# Designing a minibinder against a YcxB family protein: what each edit does

The surface this binder covers is mostly β-sheet. Two target strands offer their backbones for pairing, greasy side chains fill the space around them, and a helix and two tryptophans near the chain's end frame the edges. The target is a YcxB family protein from Flavobacterium (possibly one domain of it), and the binder is a 64-residue minibinder. Everything below, structures and outcomes alike, is computed; nothing has been measured in a lab.

Target sequence: MKENFKNRIGVTSKLLFKEDVLEVFSKDIGSSELNFSGFENISEIKDYFFIALKTGLNIMIPKSEIKNVETLRDELKMITEKKGISFISELEWEWK
Starting binder sequence: MEIRTIPIGFLNASNLNGDFDDDDDDDDPDFRMLLSLLARQFPDIDEDELKTAVRYFLYRERRQ

Predicted complex (target, then binder):
Amino acid sequence: MKENFKNRIGVTSKLLFKEDVLEVFSKDIGSSELNFSGFENISEIKDYFFIALKTGLNIMIPKSEIKNVETLRDELKMITEKKGISFISELEWEWK
Amino acid sequence: MEIRTIPIGFLNASNLNGDFDDDDDDDDPDFRMLLSLLARQFPDIDEDELKTAVRYFLYRERRQ
């Protein structure tokens, strides 16, 4: 049995989806608010969601770390509908 | 409203070299930089899965 990086899973952040902002709480950095008006689009592929900000920053969310992917997908879709931006689902995307 | 405790990664398009057109990922400095950053954030995720995320990000950002 090989324990290879299990104890070093990356910084766990708490995400709170409020009415118009996403709050991100990181233990070592503190908190930040990301206004939904700053989102450009939200996309997904087989194993990831990506929230693209208008600044060029993307938040990557690995689906393997989420207990209920469908609930998160529904919440992300609601944000895109509310803000009139695209939810881009590319579940069949593969690098050639 | 729901609080979720999940690890997230950050990928920044701001300093990407938009002129890179080599089809070998190992020679793409943007690819190597982003892969290194994600690997530090997610040491337990298989490298091939992290590469997929970086390739998709670059695919999306370079098609502009």

In the starting model, the binder's first strand pairs with the target's Ser13 and Leu15, and its second strand region pairs with the target's Gly56, Asn58 and Met60. Its second helix places Tyr56 among the target's Ser43, Ile45, Phe50, Glu90 and Trp93. Below, "the parent" is the best design so far, and every variant is built from it and compared with it. Try calling each one before reading its outcome.

## 1. R4Y + I6T + D24I

Two edits fall on the binder's first strand and the third in a loop. Together they are predicted to be beneficial, by a clear margin, so this variant becomes the parent. Arg4 made a salt bridge with the target's Glu75 and packed on Leu72. Tyr4 keeps Leu72, hydrogen-bonds to Glu75, and adds Phe17 and Ile66. Thr6 keeps Ile6's contacts, while Ile24 reaches the target's Trp95, where Asp24 had no steady partner. A plausible reason is the extra greasy contact, but the three edits aren't separated.

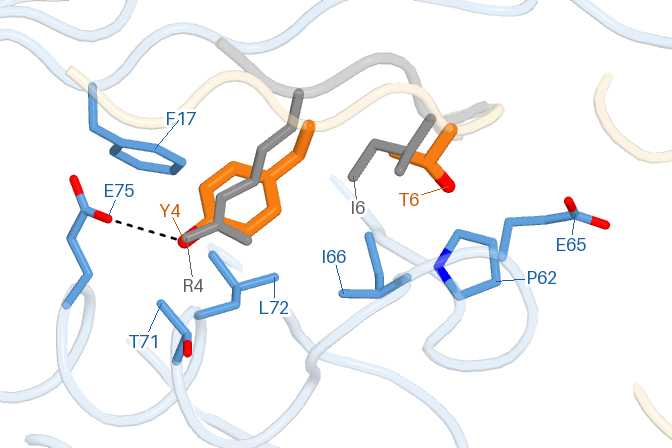
R4Y and I6T beside the target's Phe17, Ile66, Leu72 and Glu75, with the old side chain gray, the new one orange and the target's residues blue. Dashes in these pictures mark polar contacts in a single prediction; only those that persist from model to model count as bonds in the text.

## 2. F57H + R60Y

Both positions are on the binder's second helix. This variant underperforms badly in silico, and the parent stays. In the parent, Phe57 packs on the target's Asn58, and Arg60 hydrogen-bonds to the target's Asn41 and Ser43. The model can't place either new side chain reliably, so there are no new contacts to read. Swapping a greasy ring for the more polar His may hurt, though Tyr60 could matter as much.

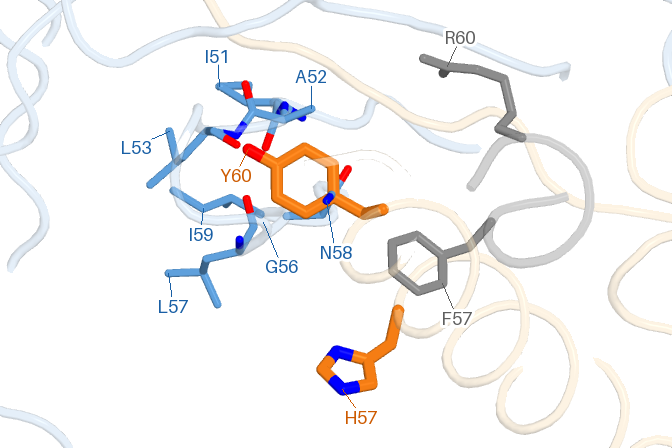
F57H and R60Y, with the variant laid onto the earlier design's pose, near the target's Leu57, Asn58 and Ile59.

## 3. F10A + L50W

One edit shrinks a side chain on the second strand; the other enlarges one on the second helix. Computed binding goes down sharply, and the parent is kept. Phe10 covered the target's Leu57 and Ile59. Ala10 loses both and sits by the target's Phe5 and Arg8 instead. Trp50, by contrast, gains plenty: Ile9, Gly10, Tyr48, Met60 and Pro62 on the target. The likeliest weak point is the lost bulk at position 10, since the new tryptophan contacts don't rescue the variant.

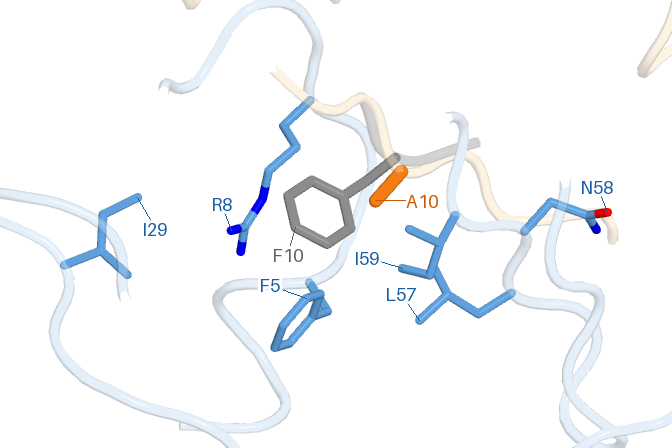
F10A near the target's Phe5, Arg8, Leu57 and Ile59.

## 4. Y4D + A13V + D44K

These edits touch the first strand, the loop after the second strand, and a loop before the second helix. The combination is predicted to be strongly deleterious, so the parent stands. Tyr4 had paired with the target's Leu15 and touched Phe17, Ile66, Leu72 and Glu75; Asp4 keeps only faint contact with Ser13 and Lys14. Val13 retains Ala13's pairing with Gly56, and Lys44 drops Asp44's contact with Ile9. A small, charged side chain probably suits the greasy patch at position 4 poorly.

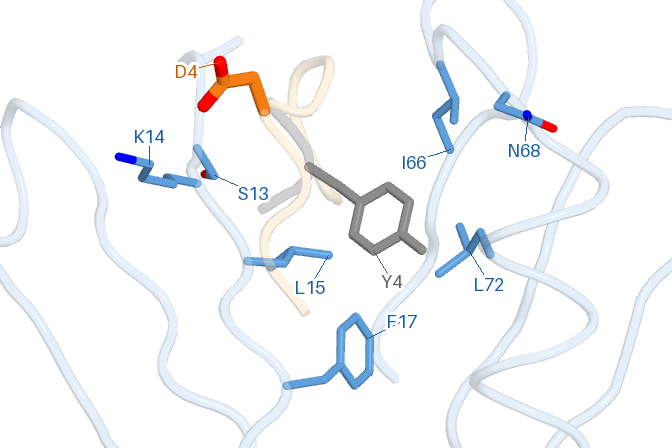
Y4D near the target's Leu15, Phe17, Ile66 and Leu72.

## 5. L11V + F42M

Here one greasy residue replaces another twice, on the second strand and in the loop after the first helix. The variant plainly outperforms the parent in silico and takes its place. Val11 keeps the backbone hydrogen bond with the target's Asn58 and now packs on Met60. Met42 keeps Phe42's contact with Pro62 but gives up Met60. Elsewhere, Ile8 gains the target's Ile61, while Thr52 loses Trp93. With gains and losses this mixed, the contacts don't really explain the improvement, and neither edit can claim it alone.

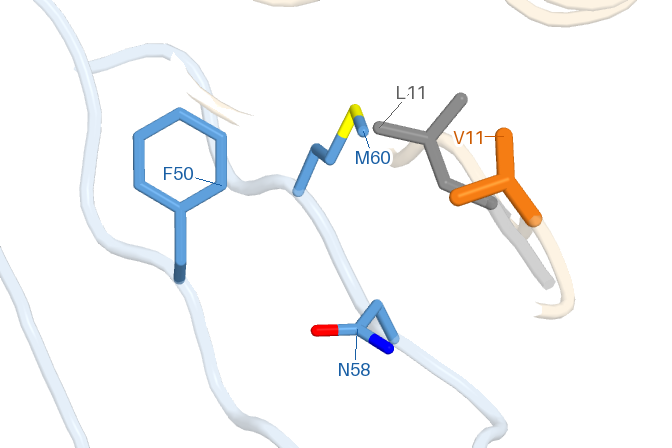
L11V near the target's Phe50, Asn58 and Met60.

## 6. F20D + E49T + R55L

Phe20 sits in a loop; the other two positions are on the second helix. The set is predicted to be neutral, and the parent carries on. Neither Phe20 nor Asp20 has a steady target contact. Thr49 still packs on the target's Tyr48, with a hydrogen bond there, and adds Asp47. Leu55 stays against Trp95, just as Arg55 did. Since the contacts at 49 and 55 largely survive, a flat result is easy to accept.

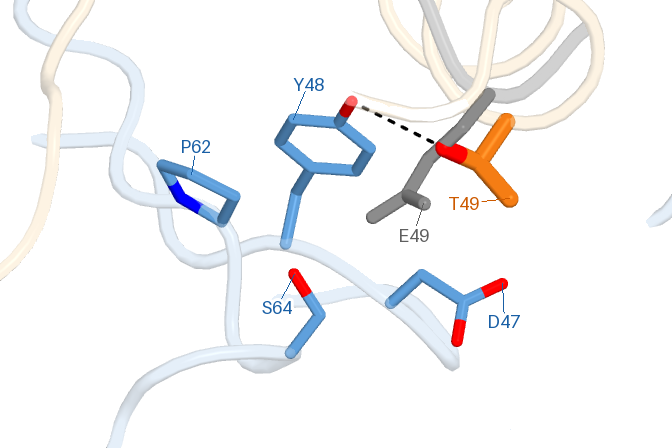
E49T near the target's Asp47, Tyr48, Pro62 and Ser64.

## 7. E49T + T52D

Both edits are on the face of the second helix near the target's Tyr48. Computed binding neither rises nor falls noticeably, so nothing is carried forward. Thr49 makes the same contacts as in the previous variant. Asp52 replaces a threonine that only brushed the target's Ile45 and Trp93, and it ends up close to Asp47, another negative charge. That should be mildly unfavorable, yet the overall prediction doesn't register a cost.

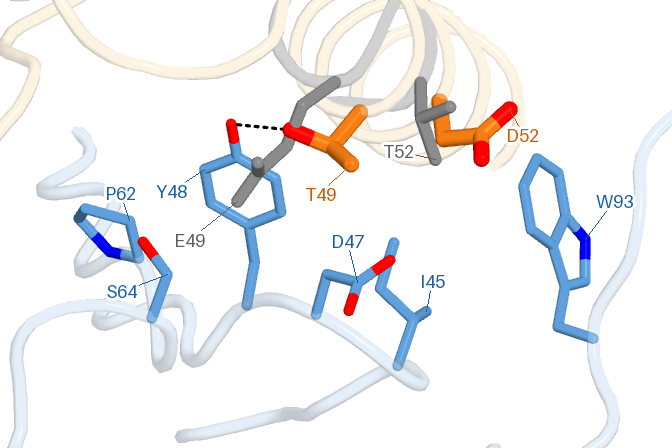
E49T and T52D near the target's Ile45, Asp47, Tyr48 and Trp93.

## 8. T6Y + V11L

The first edit puts a large ring on the first strand; the second restores the starting residue on the second strand. This pair is predicted to be very harmful, and the parent remains. Thr6 had paired with the target's Ser13 and packed on Leu15 and Ile66, whereas Tyr6 packs only on Glu65. Tyr4 also loses its pairing with Leu15, and Met1 pairs with Phe17 instead. Leu11 keeps Val11's contacts, so the bulk of Tyr6 is the likelier problem, though the edits aren't tested apart.

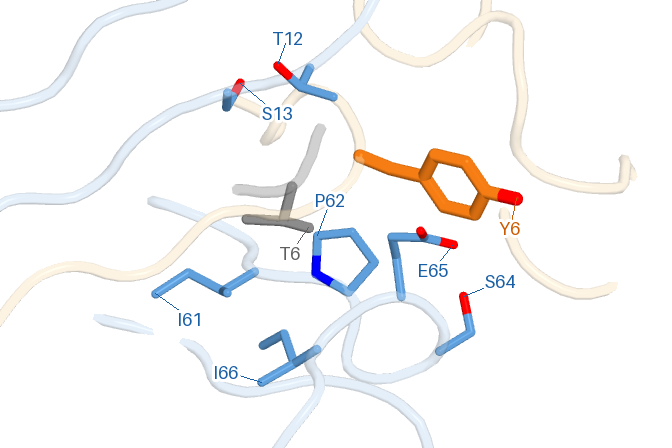
T6Y near the target's Ser13, Pro62, Glu65 and Ile66.

## 9. V11E + N12Q + F57P

Two neighbors on the second strand change, along with one residue on the second helix. The variant falls far behind the parent in silico, and the parent is retained. Glu11 loses both the pairing with the target's Asn58 and the contact with Met60. Gln12 gains a backbone hydrogen bond with Gly56. Pro57 trades Asn58 and Met60 for Phe50, and the whole binder shifts in the model. Proline commonly disrupts helices and a charge fits poorly among greasy residues, so either could contribute.

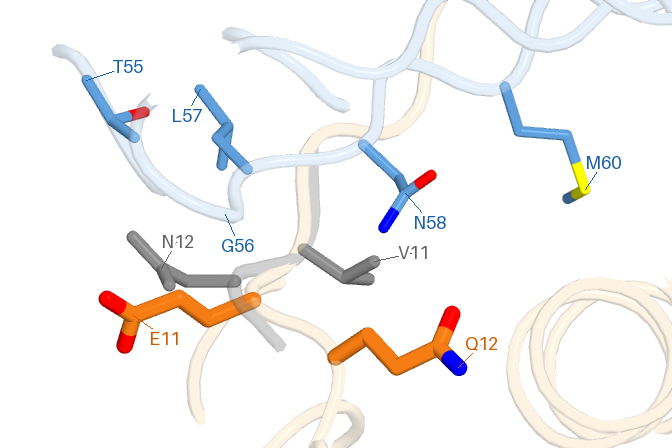
V11E and N12Q near the target's Gly56, Leu57, Asn58 and Met60.

## 10. V11I + A13F

This variant adds a little bulk on the second strand and a lot in the loop that follows. Together the edits are predicted to be strongly deleterious; the parent holds. Ile11 keeps everything Val11 had on the target's Asn58 and Met60. Phe13, however, loses Ala13's backbone hydrogen bond with Gly56 and hardly makes contact there. Phe57 also lets go of Met60. Phe13 may simply be too large for this spot, though the contacts don't prove it.

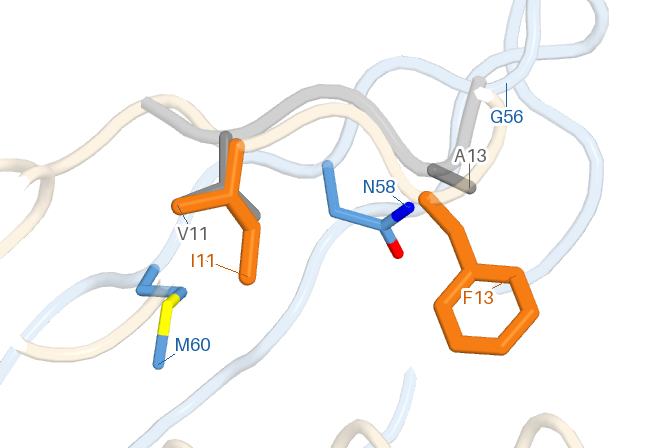
V11I and A13F near the target's Gly56, Asn58 and Met60.

## 11. I8L + Y56L + R60K

One edit is in the loop between the first two strands, and two are on the second helix. Computed binding collapses relative to the parent, which stays. Ile8 had packed on the target's Ser13, Leu15, Ile59 and Ile61. Tyr56 had packed on Ile45, Phe50 and Trp93, with a hydrogen bond to Glu90, and Arg60 had bonded to Ser43. None of the replacements is placed with confidence. Leucine can't make tyrosine's hydrogen bond, which is one possible cost among three edits.

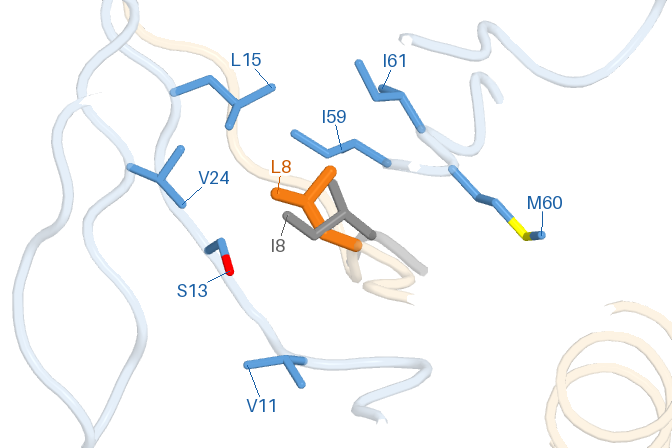
I8L near the target's Ser13, Leu15, Ile59 and Ile61.

## 12. E49F + F57S

A ring arrives at one position on the second helix and leaves another. The swap is predicted to be severely harmful, so the parent is unchanged. Phe49 still packs on the target's Tyr48 but loses the backbone hydrogen bond. Ser57 has no steady contact, where Phe57 had covered Asn58 and Met60. The binder's pose shifts too, and Tyr4 no longer pairs with Leu15. Serine's small, polar side chain probably can't replace the phenylalanine, but Phe49 isn't cleared of blame.

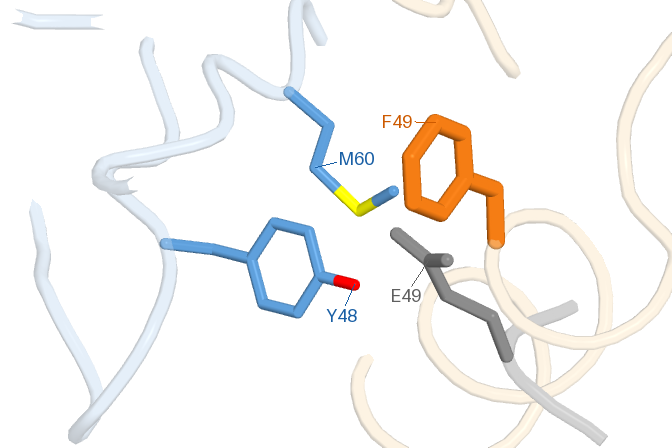
E49F near the target's Tyr48 and Met60, with the old binder laid onto the new pose.

## 13. Y4D + P7K + R40Q

Asp returns at position 4 on the first strand, joined by a loop edit and one on the first helix. The variant underperforms the parent by a wide margin in silico and is dropped. Asp4 again loses the pairing with the target's Leu15 and the contacts with Phe17, Ile66, Leu72 and Glu75. Lys7 keeps Pro7's contact with Glu65 and adds a salt bridge. Gln40 loses Arg40's slight touch on Ile9 and Gly10. One new salt bridge evidently doesn't offset the rest.

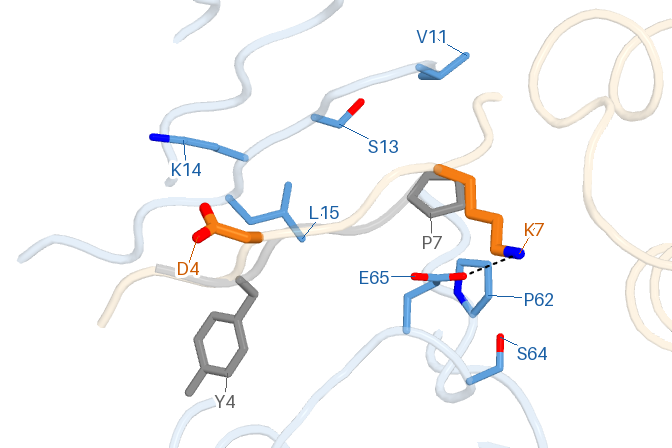
Y4D and P7K near the target's Ser13, Lys14, Leu15 and Glu65.

## 14. N12S + M42S

Both edits shorten a side chain, one on the second strand and one in the loop after the first helix. This is predicted to be highly deleterious, leaving the parent in place. Ser12 stays as loosely placed near the target's Gly56 and Leu57 as Asn12 was. Ser42 loses the contact Met42 made with Pro62, and Phe57 loses Met60. The missing greasy reach at 42 is the more visible loss, though so large a drop isn't fully explained by it.

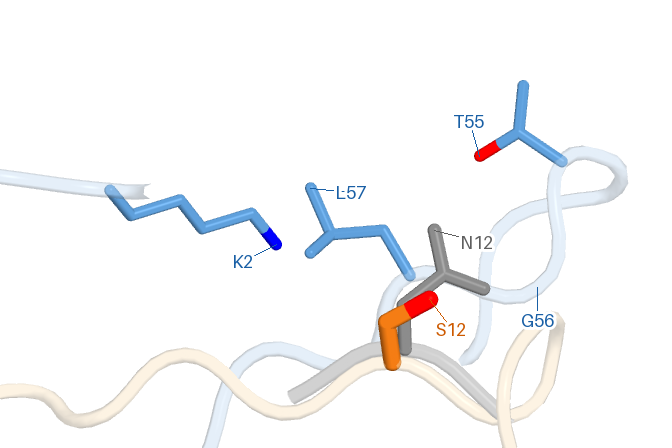
N12S near the target's Lys2, Thr55, Gly56 and Leu57.

## 15. P7R + Y56N

A loop proline becomes a positive charge, and the second helix's central tyrosine becomes a small polar residue. Computed binding goes down steeply, and the parent survives. Pro7 had packed on the target's Glu65, and Tyr56 had filled the space by Ile45, Phe50, Glu90 and Trp93. Neither new residue has a dependable position in the model. Asn lacks the ring that met those greasy neighbors, which probably matters, but Arg7's share is unknown.

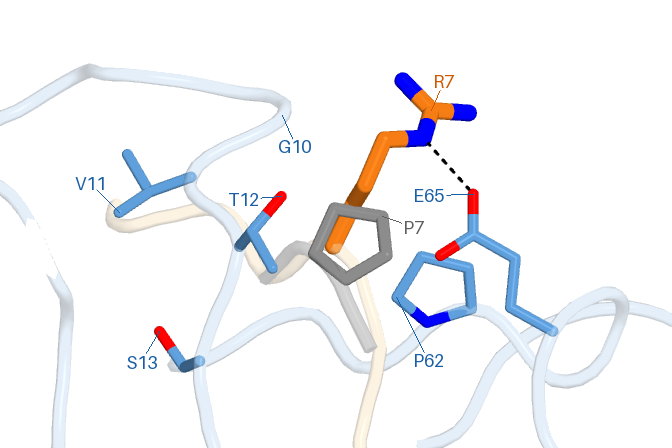
P7R near the target's Val11, Ser13, Pro62 and Glu65.

## 16. M1F + V11I + R60M

The edits hit the binder's first residue, its second strand and the far part of its second helix. As a set they are predicted to be very damaging, so the parent is kept. Phe1 swaps Leu16 and Lys18 on the target for Phe17, Thr71, Leu72 and Glu75. Ile11 again preserves Val11's contacts. Met60 packs on Ile88 but can't replace Arg60's hydrogen bond to Ser43, and Tyr56 loses its bond to Glu90. Those lost polar contacts may outweigh the greasy gains.

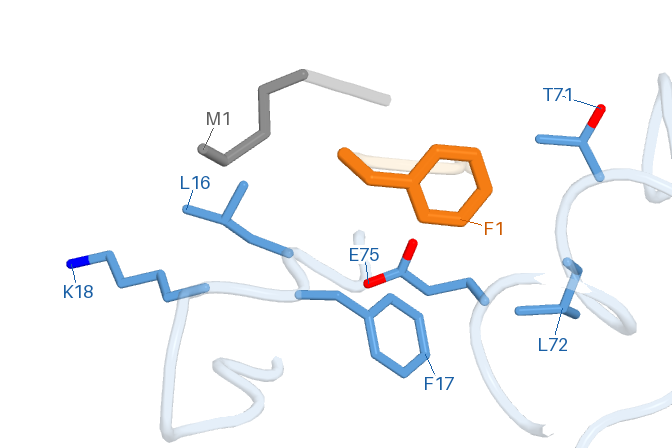
M1F near the target's Phe17, Thr71, Leu72 and Glu75.

## 17. G9K + R55E

A glycine on the second strand gains a long charged side chain, and an arginine on the second helix reverses its charge. The variant is predicted to be strongly harmful; the parent stays. Gly9 had paired through its backbone with the target's Met60, and Arg55 had packed on Trp95. Neither replacement is placed with confidence. Lysine may be too big where glycine fitted, but the model gives no contacts to test that.

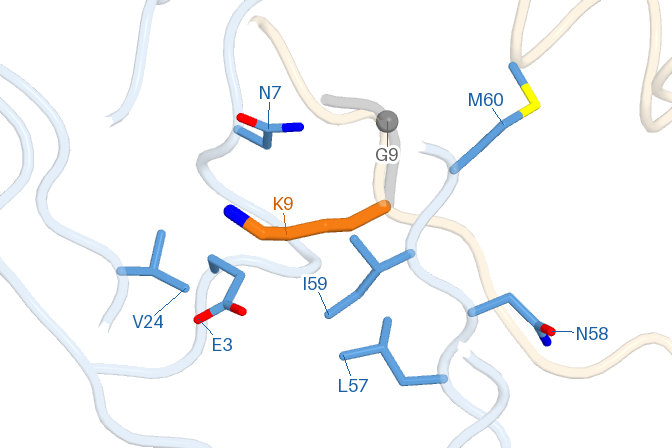
G9K near the target's Leu57, Asn58, Ile59 and Met60.

## 18. E49M + R55Y

Both edits put larger greasy or aromatic character on the second helix. Their predicted effect is neutral, and the parent is not replaced. Met49 keeps the backbone hydrogen bond to the target's Tyr48 and adds Asp47 and Pro62. Tyr55 holds Trp95 and adds Trp93. The added contacts look attractive but don't translate into a better prediction, and nothing in them says why.

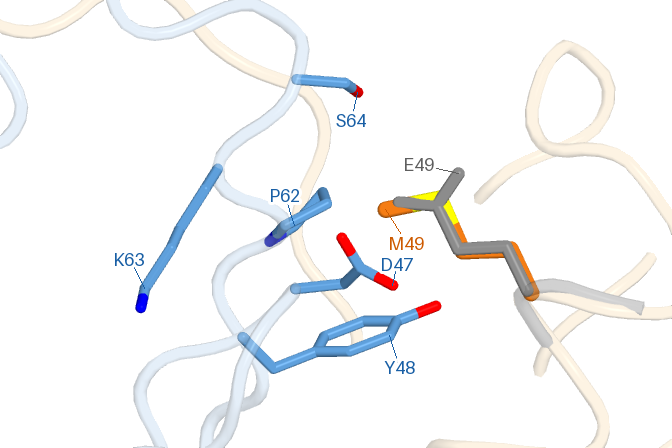
E49M near the target's Asp47, Tyr48, Pro62 and Ser64.

## What this target wants from a binder

The best design overall is the variant from trial 5, carrying R4Y, I6T, D24I, L11V and F42M. It is predicted to be far better than the starting design.

Final binder sequence: MEIYTTPIGFVNASNLNGDFDDDIDDDDPDFRMLLSLLARQMPDIDEDELKTAVRYFLYRERRQ

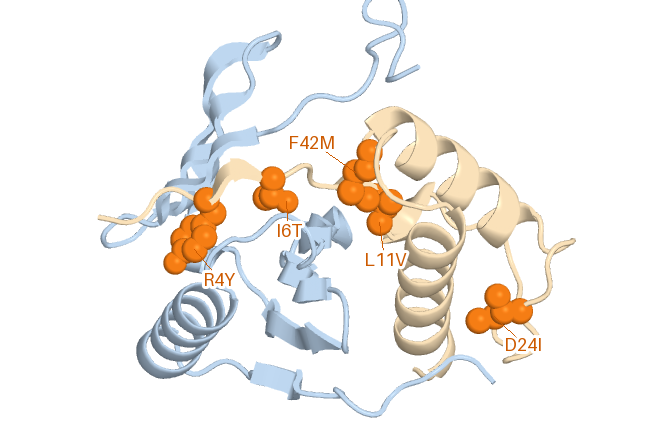
The whole final complex, with the target pale blue, the binder pale orange and the side chains that differ from the start shown as orange spheres.

The predictions favor a first strand that stays paired with the target's Ser13 and Leu15. At position 4 they favor Tyr, which combines a ring with a hydrogen bond to Glu75; both variants with Asp there fare badly. Position 6 accepts Ile or Thr, while the one variant with Tyr fails.

On the second strand, Phe10 covers Leu57 and Ile59, and Gly9 and Ala13 pair through their backbones, so bulk at 9 or 13 looks risky. Position 11 suits Val or Leu. Ile keeps the same contacts but appears only in poor combinations, and Glu loses them. Position 42 wants greasy reach toward Pro62, which Met or Phe supplies and Ser doesn't.

On the second helix, the predictions favor keeping Tyr56, Phe57 and Arg60: a ring with a polar tip, a greasy ring, and a hydrogen bond to Ser43. Every variant that changes any of them does much worse, though always alongside other edits. Positions 49 and 55 are more forgiving: Thr or Met at 49 and Leu or Tyr at 55 come out neutral, while Phe49 and Glu55 appear only in failing pairs.

The main things to avoid are charge or small polar residues in the greasy contacts, and trusting a single new contact to pay for lost ones. Lys7's salt bridge and Trp50's broad packing both sit in variants that fail. Because most edits were tested in groups, treat these as leads for single-edit tests rather than settled rules.